# A nanobody against a PemK/MazF family toxin

A glutamine on a helix of the target lay within reach of all three binding loops, or CDRs, of the starting nanobody. The target was a type II toxin-antitoxin system toxin of the PemK/MazF family, and the binder was a VHH domain of 121 residues. All structures and binding changes described here came from a computer model's assessment of each variant's interface, and none was measured.

Target sequence: MVGKVYLSVVEYYDSKTKTTRKKGRPVLVVAGPRNNDYTVLPISTIKRREHLDSDYDIPIETNIRAGLALSEECFIRTHKQTTVHMGALIKQKGDMKNDYPDLYLTALQKMEEFQRHIMDDAL

Starting binder: QVQLVESGGGSVQAGGSLRLSCAASGVTSNLIYTGWFRQAPGKQREFVAAILGLSGRTYYADSVKGRFTITRDNAKNTMYLQMDSLKPEDTAVYYCNAMLYPGRGEYPKYWGQGTQVTVSS

This is the structural model for those sequences.
């Protein structure tokens, strides 16, 4: 699981319909299992540039997107670590750790950088 | 002008050891990571080991874990790969690399020229 990209079921609040909805989102698995949960980084399209974090949103290059069966411009959101249940990981899309180690190591470095920032704020 | 220069390759019998060095110059920005990849004849280049620039944490491919050790001497701007208990399947051209934080756009990455490691049975 760790180092691989999965399609994950995620819930989101749709402010237009005021309902909780579900969609598939690619995620990079970075840790686990821990009590049947995995720690993941979301992979997302970012339609509005003001939502792009220039420090922590890592673009996925076109050739890598093709190898991971990702069709749109997308980013690894290294500052948006979250937890998903193993049952939400429904389809493996690729193996980033083994096939794209440069991108994988970059994502790990940026995630660690953000976590240090959290610790600095918290102390 | 980032330059990476490998040294320490050669031929050794199975069970032997080699130490590879990678001297870096011209690095003007912070590292994302530095590490080693290898390519055997007829195969794709594969990851061997890396050191993250921020924490100094090390990562190893499963095939070399426990046998290879990556280290870095920051004062000399040199990275090392100690290869112990070498096997014939470790035969490859070994490349050091560095990936840096971008100024703009892509993460710039740099490769050395490669050094041959040959392990005979």
């Amino acid at each position: 699981m760790v180092g691989k990209v999965y399609l994950s079921v995620v819930e989101y609040y749709d402010s237009k319909t005021k309902t909780t909805r579900k969609k598939g989102r690619p995620v990079l698995v970075v840790a686990g299992p821990r009590n049947n949960d995995y720690t993941v980084l979301p992979i997302s399209t970012i339609k509005r540039r003001e939502h792009l974090d220039s420090d922590y949103d890592i673009p996925i290059e076109t050739n890598i997107r093709a190898g991971l069966a990702l069709s749109e411009e997308c980013f690894i959101r290294t500052h948006k670590q979250t937890t998903v249940h193993m049952g939400a990981l429904i389809k493996q899309k690729g193996d980033m750790k083994n096939d794209y180690p440069d991108l994988y190591l970059t994502a790990l470095q940026k995630m660690e950088e953000f976590q240090r920032h959290i610790m600095d704020d918290a102390l | 002008q980032v330059q990476l220069v490998e040294s320490g390759g050669g031929s050794v019998q199975a069970g032997g050891s080699l130490r590879l060095s990678c001297a870096a110059s011209g690095v003007t920005s912070n590292l994302i990571y530095t590490g080693w990849f290898r390519q055997a004849p007829g195969k794709q280049r594969e990851f061997v080991a890396a050191i993250l620039g921020l924490s100094g944490r090390t990562y190893y491919a499963d095939s070399v874990k426990g046998r290879f050790t990556i280290t870095r001497d920051n004062a000399k701007n040199t990275m090392y790969l100690q290869m112990d208990s070498l096997k014939p399947e470790d035969t490859a051209v070994y490349y050091c690399n560095a990936m840096l934080y971008p100024g703009r756009g892509e993460y710039p990455k740099y490769w050395g020229q490669g050094t041959q490691v040959t392990v005979s049975s």

Residues are numbered sequentially along each chain, with no antibody numbering scheme. The glutamine was target Gln109, and its helix also carried the nonpolar Leu105 and the acidic Asp102, Glu112 and Glu113.

## CDR1 and CDR2 against the helix

In this model, I32L in CDR1 appeared to leave the binder worse at binding the target. Binder Ile32 had rested against target Thr106 and Gln109, whereas the mutant could not be placed reliably. Leucine has the same volume as isoleucine but branches farther from the backbone, so shape may have mattered here.

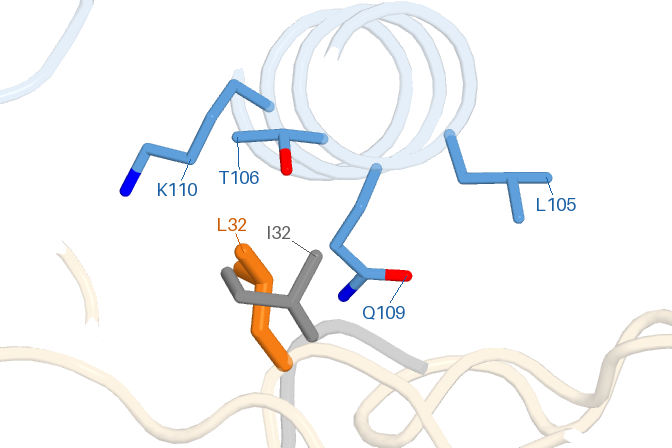
I32L beside target Leu105, Thr106, Gln109 and Lys110, with the old side chain gray, the new one orange and the target's residues blue. Dashes in these pictures mark polar contacts in a single prediction; only those that persist from model to model count as bonds in the text.

For L52S in CDR2, the predicted consequence was weaker binding than in the starting design. Binder Leu52 had made a hydrophobic contact with target Leu105. The mutant's position on the target was uncertain, but a small, polar serine would probably cover that leucine poorly.

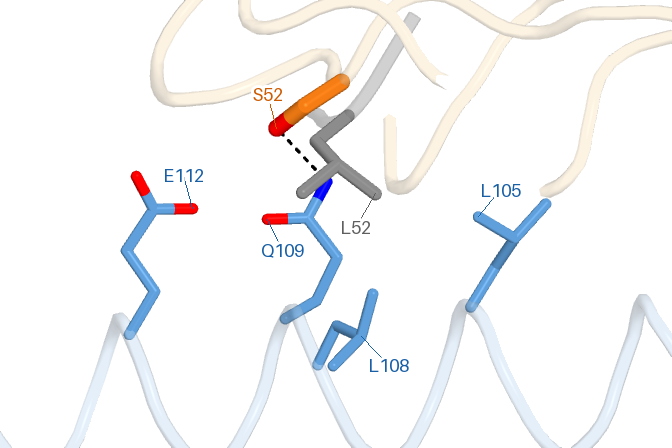
L52S with target Leu105, Leu108, Gln109 and Glu112.

According to the prediction, G53H in CDR2 made the binder worse at holding the target. Binder Gly53 had only grazed target Gln109, and histidine gave no dependable complex, perhaps because its ring needed more room than was available. The starting design remained the best design so far.

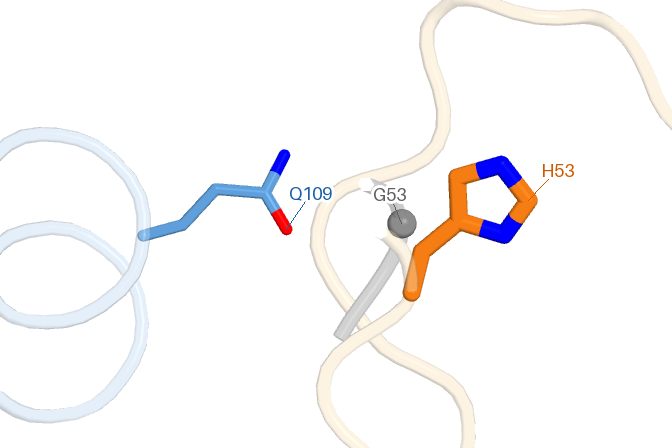
G53H near target Gln109.

## CDR3 and the target's loop

In this model, L100V and G105Y together in CDR3 appeared to leave the binder better at binding the target. Neither leucine nor valine at binder position 100 touched the target consistently, and Gly105 had not done so either. The new Tyr105, however, lay against target Leu52, Asp53 and Ser54 in a loop, and Pro59 in the adjoining strand.

Elsewhere, binder Phe47 gained contact with target Leu105 and binder Tyr59 hydrogen-bonded to the backbone of target Lys97, while binder Phe37, Ala50 and Tyr59 each lost some packing. The added aromatic surface was a plausible source of the gain, although the mutations were not tested separately. Both were carried forward.

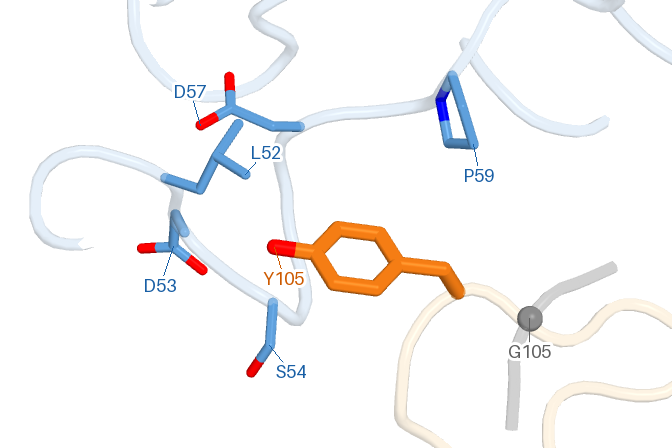
G105Y with target Leu52, Asp53, Ser54, Asp57 and Pro59.

## Side chains facing the helix and the loop

The computed consequence of L52F was much weaker binding than in the best design so far. The packing of binder Leu52 against target Leu105 gave way to a complex too uncertain to interpret. Since serine had also fared poorly, this position seemed to need a nonpolar side chain of about leucine's size.

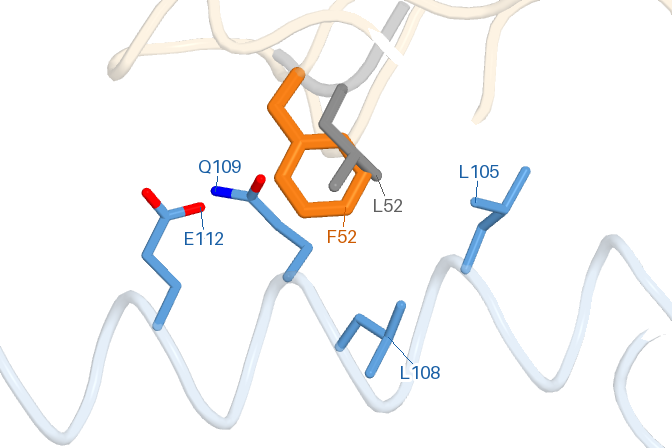
L52F with target Leu105, Leu108, Gln109 and Glu112.

According to the prediction, Y105F made the binder better at holding the target. Binder Phe105 retained the tyrosine's partners and also reached target Asp57 and Phe75, although binder Lys109 lost its packing against target Asp102. Removing the hydroxyl may have let the ring settle more fully into a partly nonpolar patch. This mutant became the best design so far.

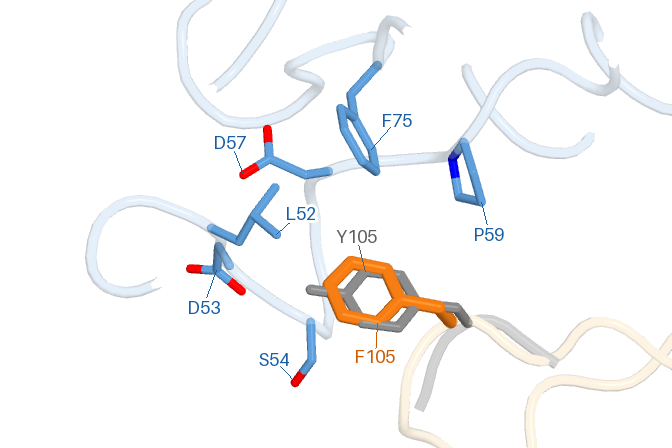
Y105F with target Leu52, Asp53, Ser54, Asp57, Pro59 and Phe75.

In this model, Y101D in CDR3 appeared to leave the binder about as good at binding the target as before. Binder Tyr101 had by then been hydrogen-bonding to target Asp55 and the backbone of target Ser54. Aspartate instead formed a salt bridge with target Lys110, but sat near the like charge of target Glu113. Binder Lys109 also regained its packing against target Asp102. The gains and costs may have cancelled, and the mutation was not kept.

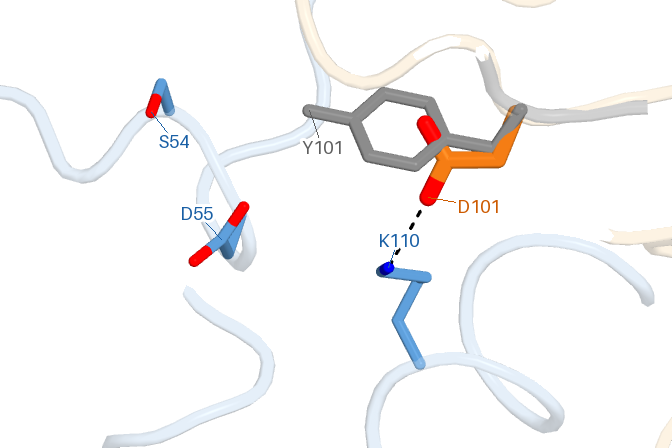
Y101D with target Ser54, Asp55 and Lys110.

## Around target Gln109

When I32L was made again, now in the best design so far, predicted binding fell sharply. As before, binder Ile32 had touched target Thr106 and Gln109, and leucine yielded no trustworthy arrangement of the two proteins. The changes in CDR3 had evidently not made this swap tolerable.

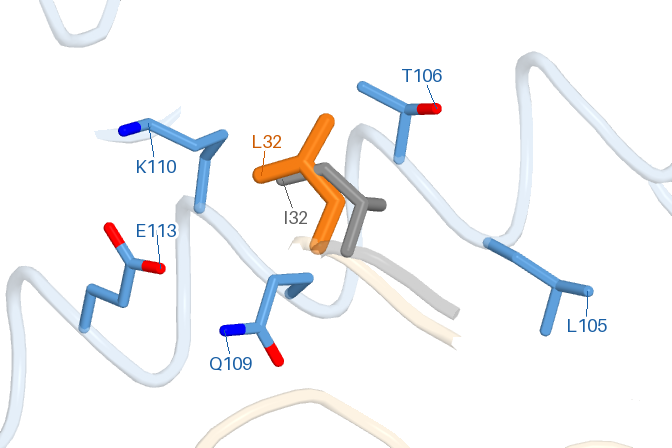
I32L with target Leu105, Thr106, Gln109, Lys110 and Glu113.

According to the prediction, L54A in CDR2 made the binder worse at holding the target. Binder Leu54 had lain across target Glu112, Glu113 and Arg116. Alanine kept the backbone hydrogen bond to target Gln109 and added one to Arg116, but lost that packing, and some CDR3 contacts disappeared too. Long charged side chains have nonpolar stems, which leucine probably covered better than a methyl group could. Leu54 stayed.

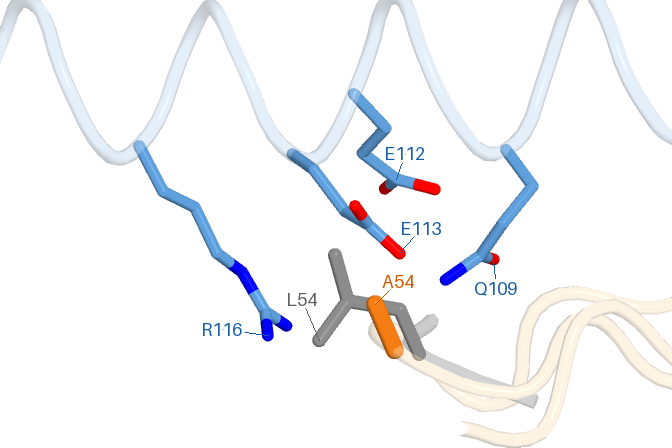
L54A with target Gln109, Glu112, Glu113 and Arg116.

In this model, I32T appeared to leave the binder far worse at binding the target. Threonine branches like isoleucine and still touched target Thr106 and Gln109, so the local contacts did not explain the drop. Farther away, binder Leu31, Tyr59 and Tyr101 lost hydrogen bonds, while Tyr101 and Tyr107 gained other contacts. Taken with I32L, the result suggested that both the shape and the nonpolar character of Ile32 mattered, and it was retained.

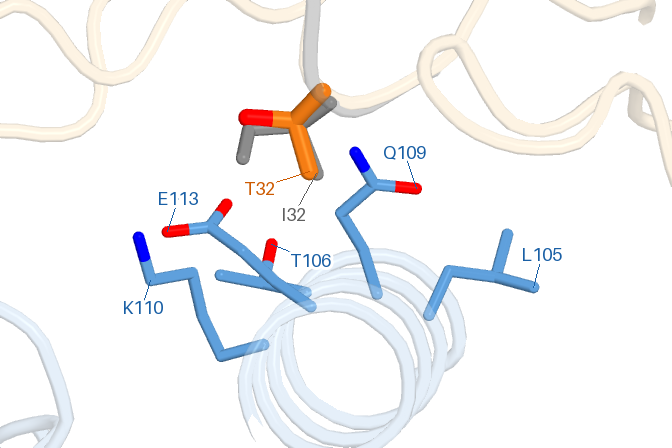
I32T with target Leu105, Thr106, Gln109, Lys110 and Glu113.

For G53V combined with L54Y, the predicted consequence was a large loss of binding. Binder Val53 made a backbone hydrogen bond to target Gln109, while Tyr54 lost the one Leu54 had made but still lay along the helix. Binder Arg57 gained a salt bridge with target Glu112, and CDR3 lost contacts with target Asp55 and Asp57. The added bulk may have shifted the binder, though neither mutation could be blamed alone. Both were dropped.

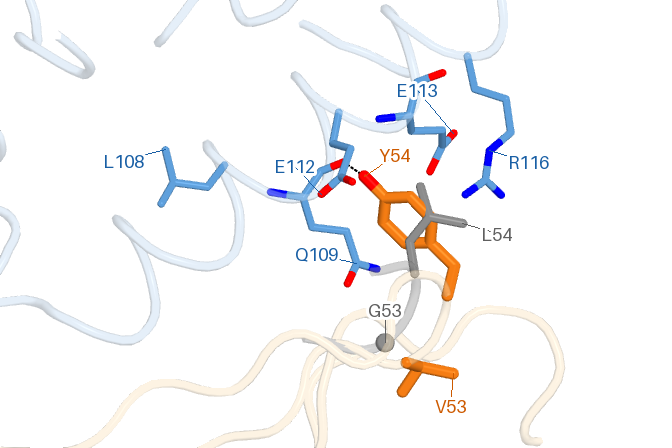
G53V and L54Y with target Leu108, Gln109, Glu112, Glu113 and Arg116.

According to the prediction, G53S made the binder better at holding the target. Where glycine had scarcely reached target Gln109, serine formed a hydrogen bond with it. Binder Tyr101 moved its packing from target Asp55 to Ser54 and lost its hydrogen bond to Asp55, and binder Met99 left target Asp102. Unlike histidine, serine may have been small enough to add a polar contact without crowding. This mutant became the best design so far.

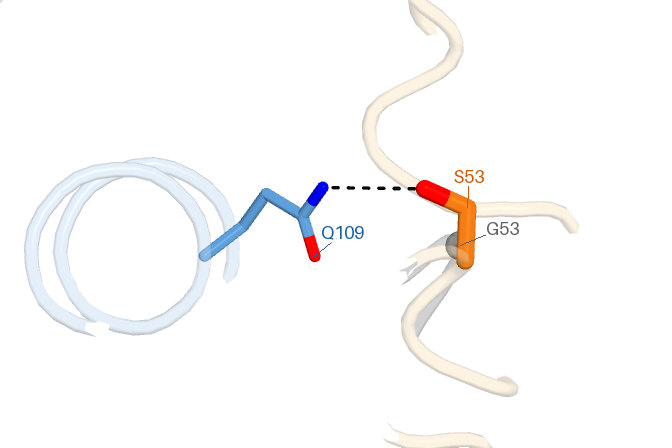
G53S near target Gln109.

## Along the helix from target Asp102 to Glu112

In this model, Y33V in CDR1 together with L52F appeared to leave the binder far worse at binding the target. Binder Tyr33 had leaned on target Asp102, and binder Leu52 on target Leu105, but the mutant could not be positioned with confidence and was discarded. Because L52F alone had already been very damaging, this said little about Y33V itself.

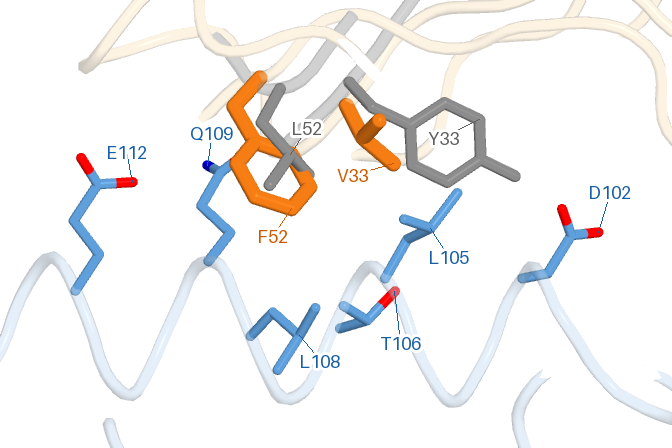
Y33V and L52F with target Asp102, Leu105, Thr106, Leu108, Gln109 and Glu112.

With M99K and Y101D together in CDR3, predicted binding improved. Binder Met99 had simply touched target Thr106, whereas lysine hydrogen-bonded to it and formed a salt bridge with target Asp102. Binder Asp101 gave up the tyrosine's contacts with target Ser54 for a salt bridge with target Lys110, again close to Glu113. Binder Ile32 also reached target Lys110, and the hydrogen bond from binder Ser53 to target Gln109 became a backbone one.

Y101D alone had made little difference in an earlier design, which pointed to the lysine or the combination as the source of the gain, but M99K was never tested alone. Both mutations were carried forward.

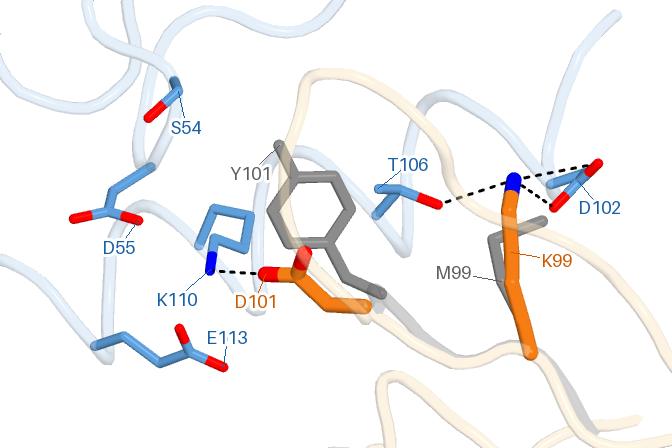
M99K and Y101D with target Ser54, Asp55, Asp102, Thr106, Lys110 and Glu113.

According to the prediction, S55P in CDR2 made the binder far worse at holding the target. Proline pressed against target Glu112, which binder Ser55 had by then only brushed. However, binder Leu54 lost contact with that glutamate, and hydrogen bonds vanished from binder Ser53 to target Gln109 and from binder Tyr59 to target Asn98. Proline restricts the backbone and may have distorted the loop, so that a local gain cost its neighbours their contacts. It was not kept.

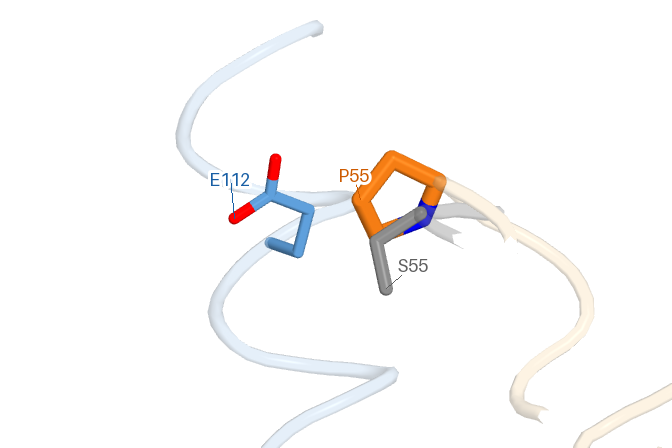
S55P near target Glu112.

## The whole interface

The best design overall carried G53S, M99K, L100V, Y101D and G105F, the last reached by way of tyrosine. It was predicted to bind far better than the starting design, and its interface was modelled with confidence.

Final binder: QVQLVESGGGSVQAGGSLRLSCAASGVTSNLIYTGWFRQAPGKQREFVAAILSLSGRTYYADSVKGRFTITRDNAKNTMYLQMDSLKPEDTAVYYCNAKVDPGRFEYPKYWGQGTQVTVSS

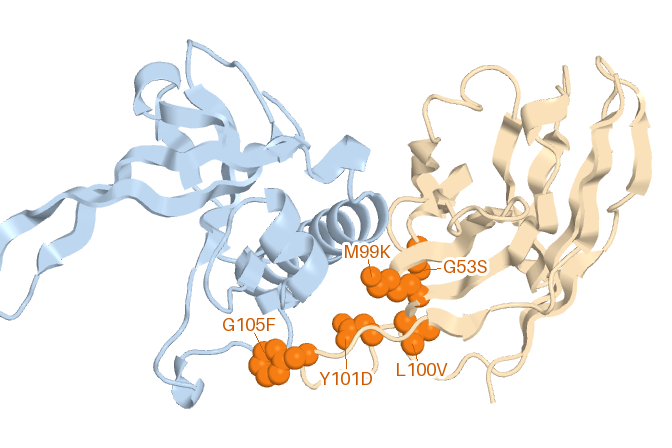
The final complex, with the target pale blue, the binder pale orange and the side chains that differ from the start as orange spheres.

Along the target's helix, the predictions favored nonpolar side chains of particular shapes: binder Ile32 against target Thr106 and Gln109, binder Leu52 against target Leu105, and binder Leu54 across target Glu112, Glu113 and Arg116. Binder Tyr33, Phe47 and Tyr59 added aromatic contacts near target Pro101, Asp102 and Leu105, and a small, polar serine suited binder position 53 beside target Gln109. In CDR3, the predictions favored phenylalanine at 105 against the target's loop and strand, and the pairing of Lys99 and Asp101 opposite target Asp102 and Lys110.

They argued against leucine or threonine at binder position 32, a much smaller or larger residue at 52, histidine at 53, alanine at 54, added bulk at 53 and 54 together, and proline at 55.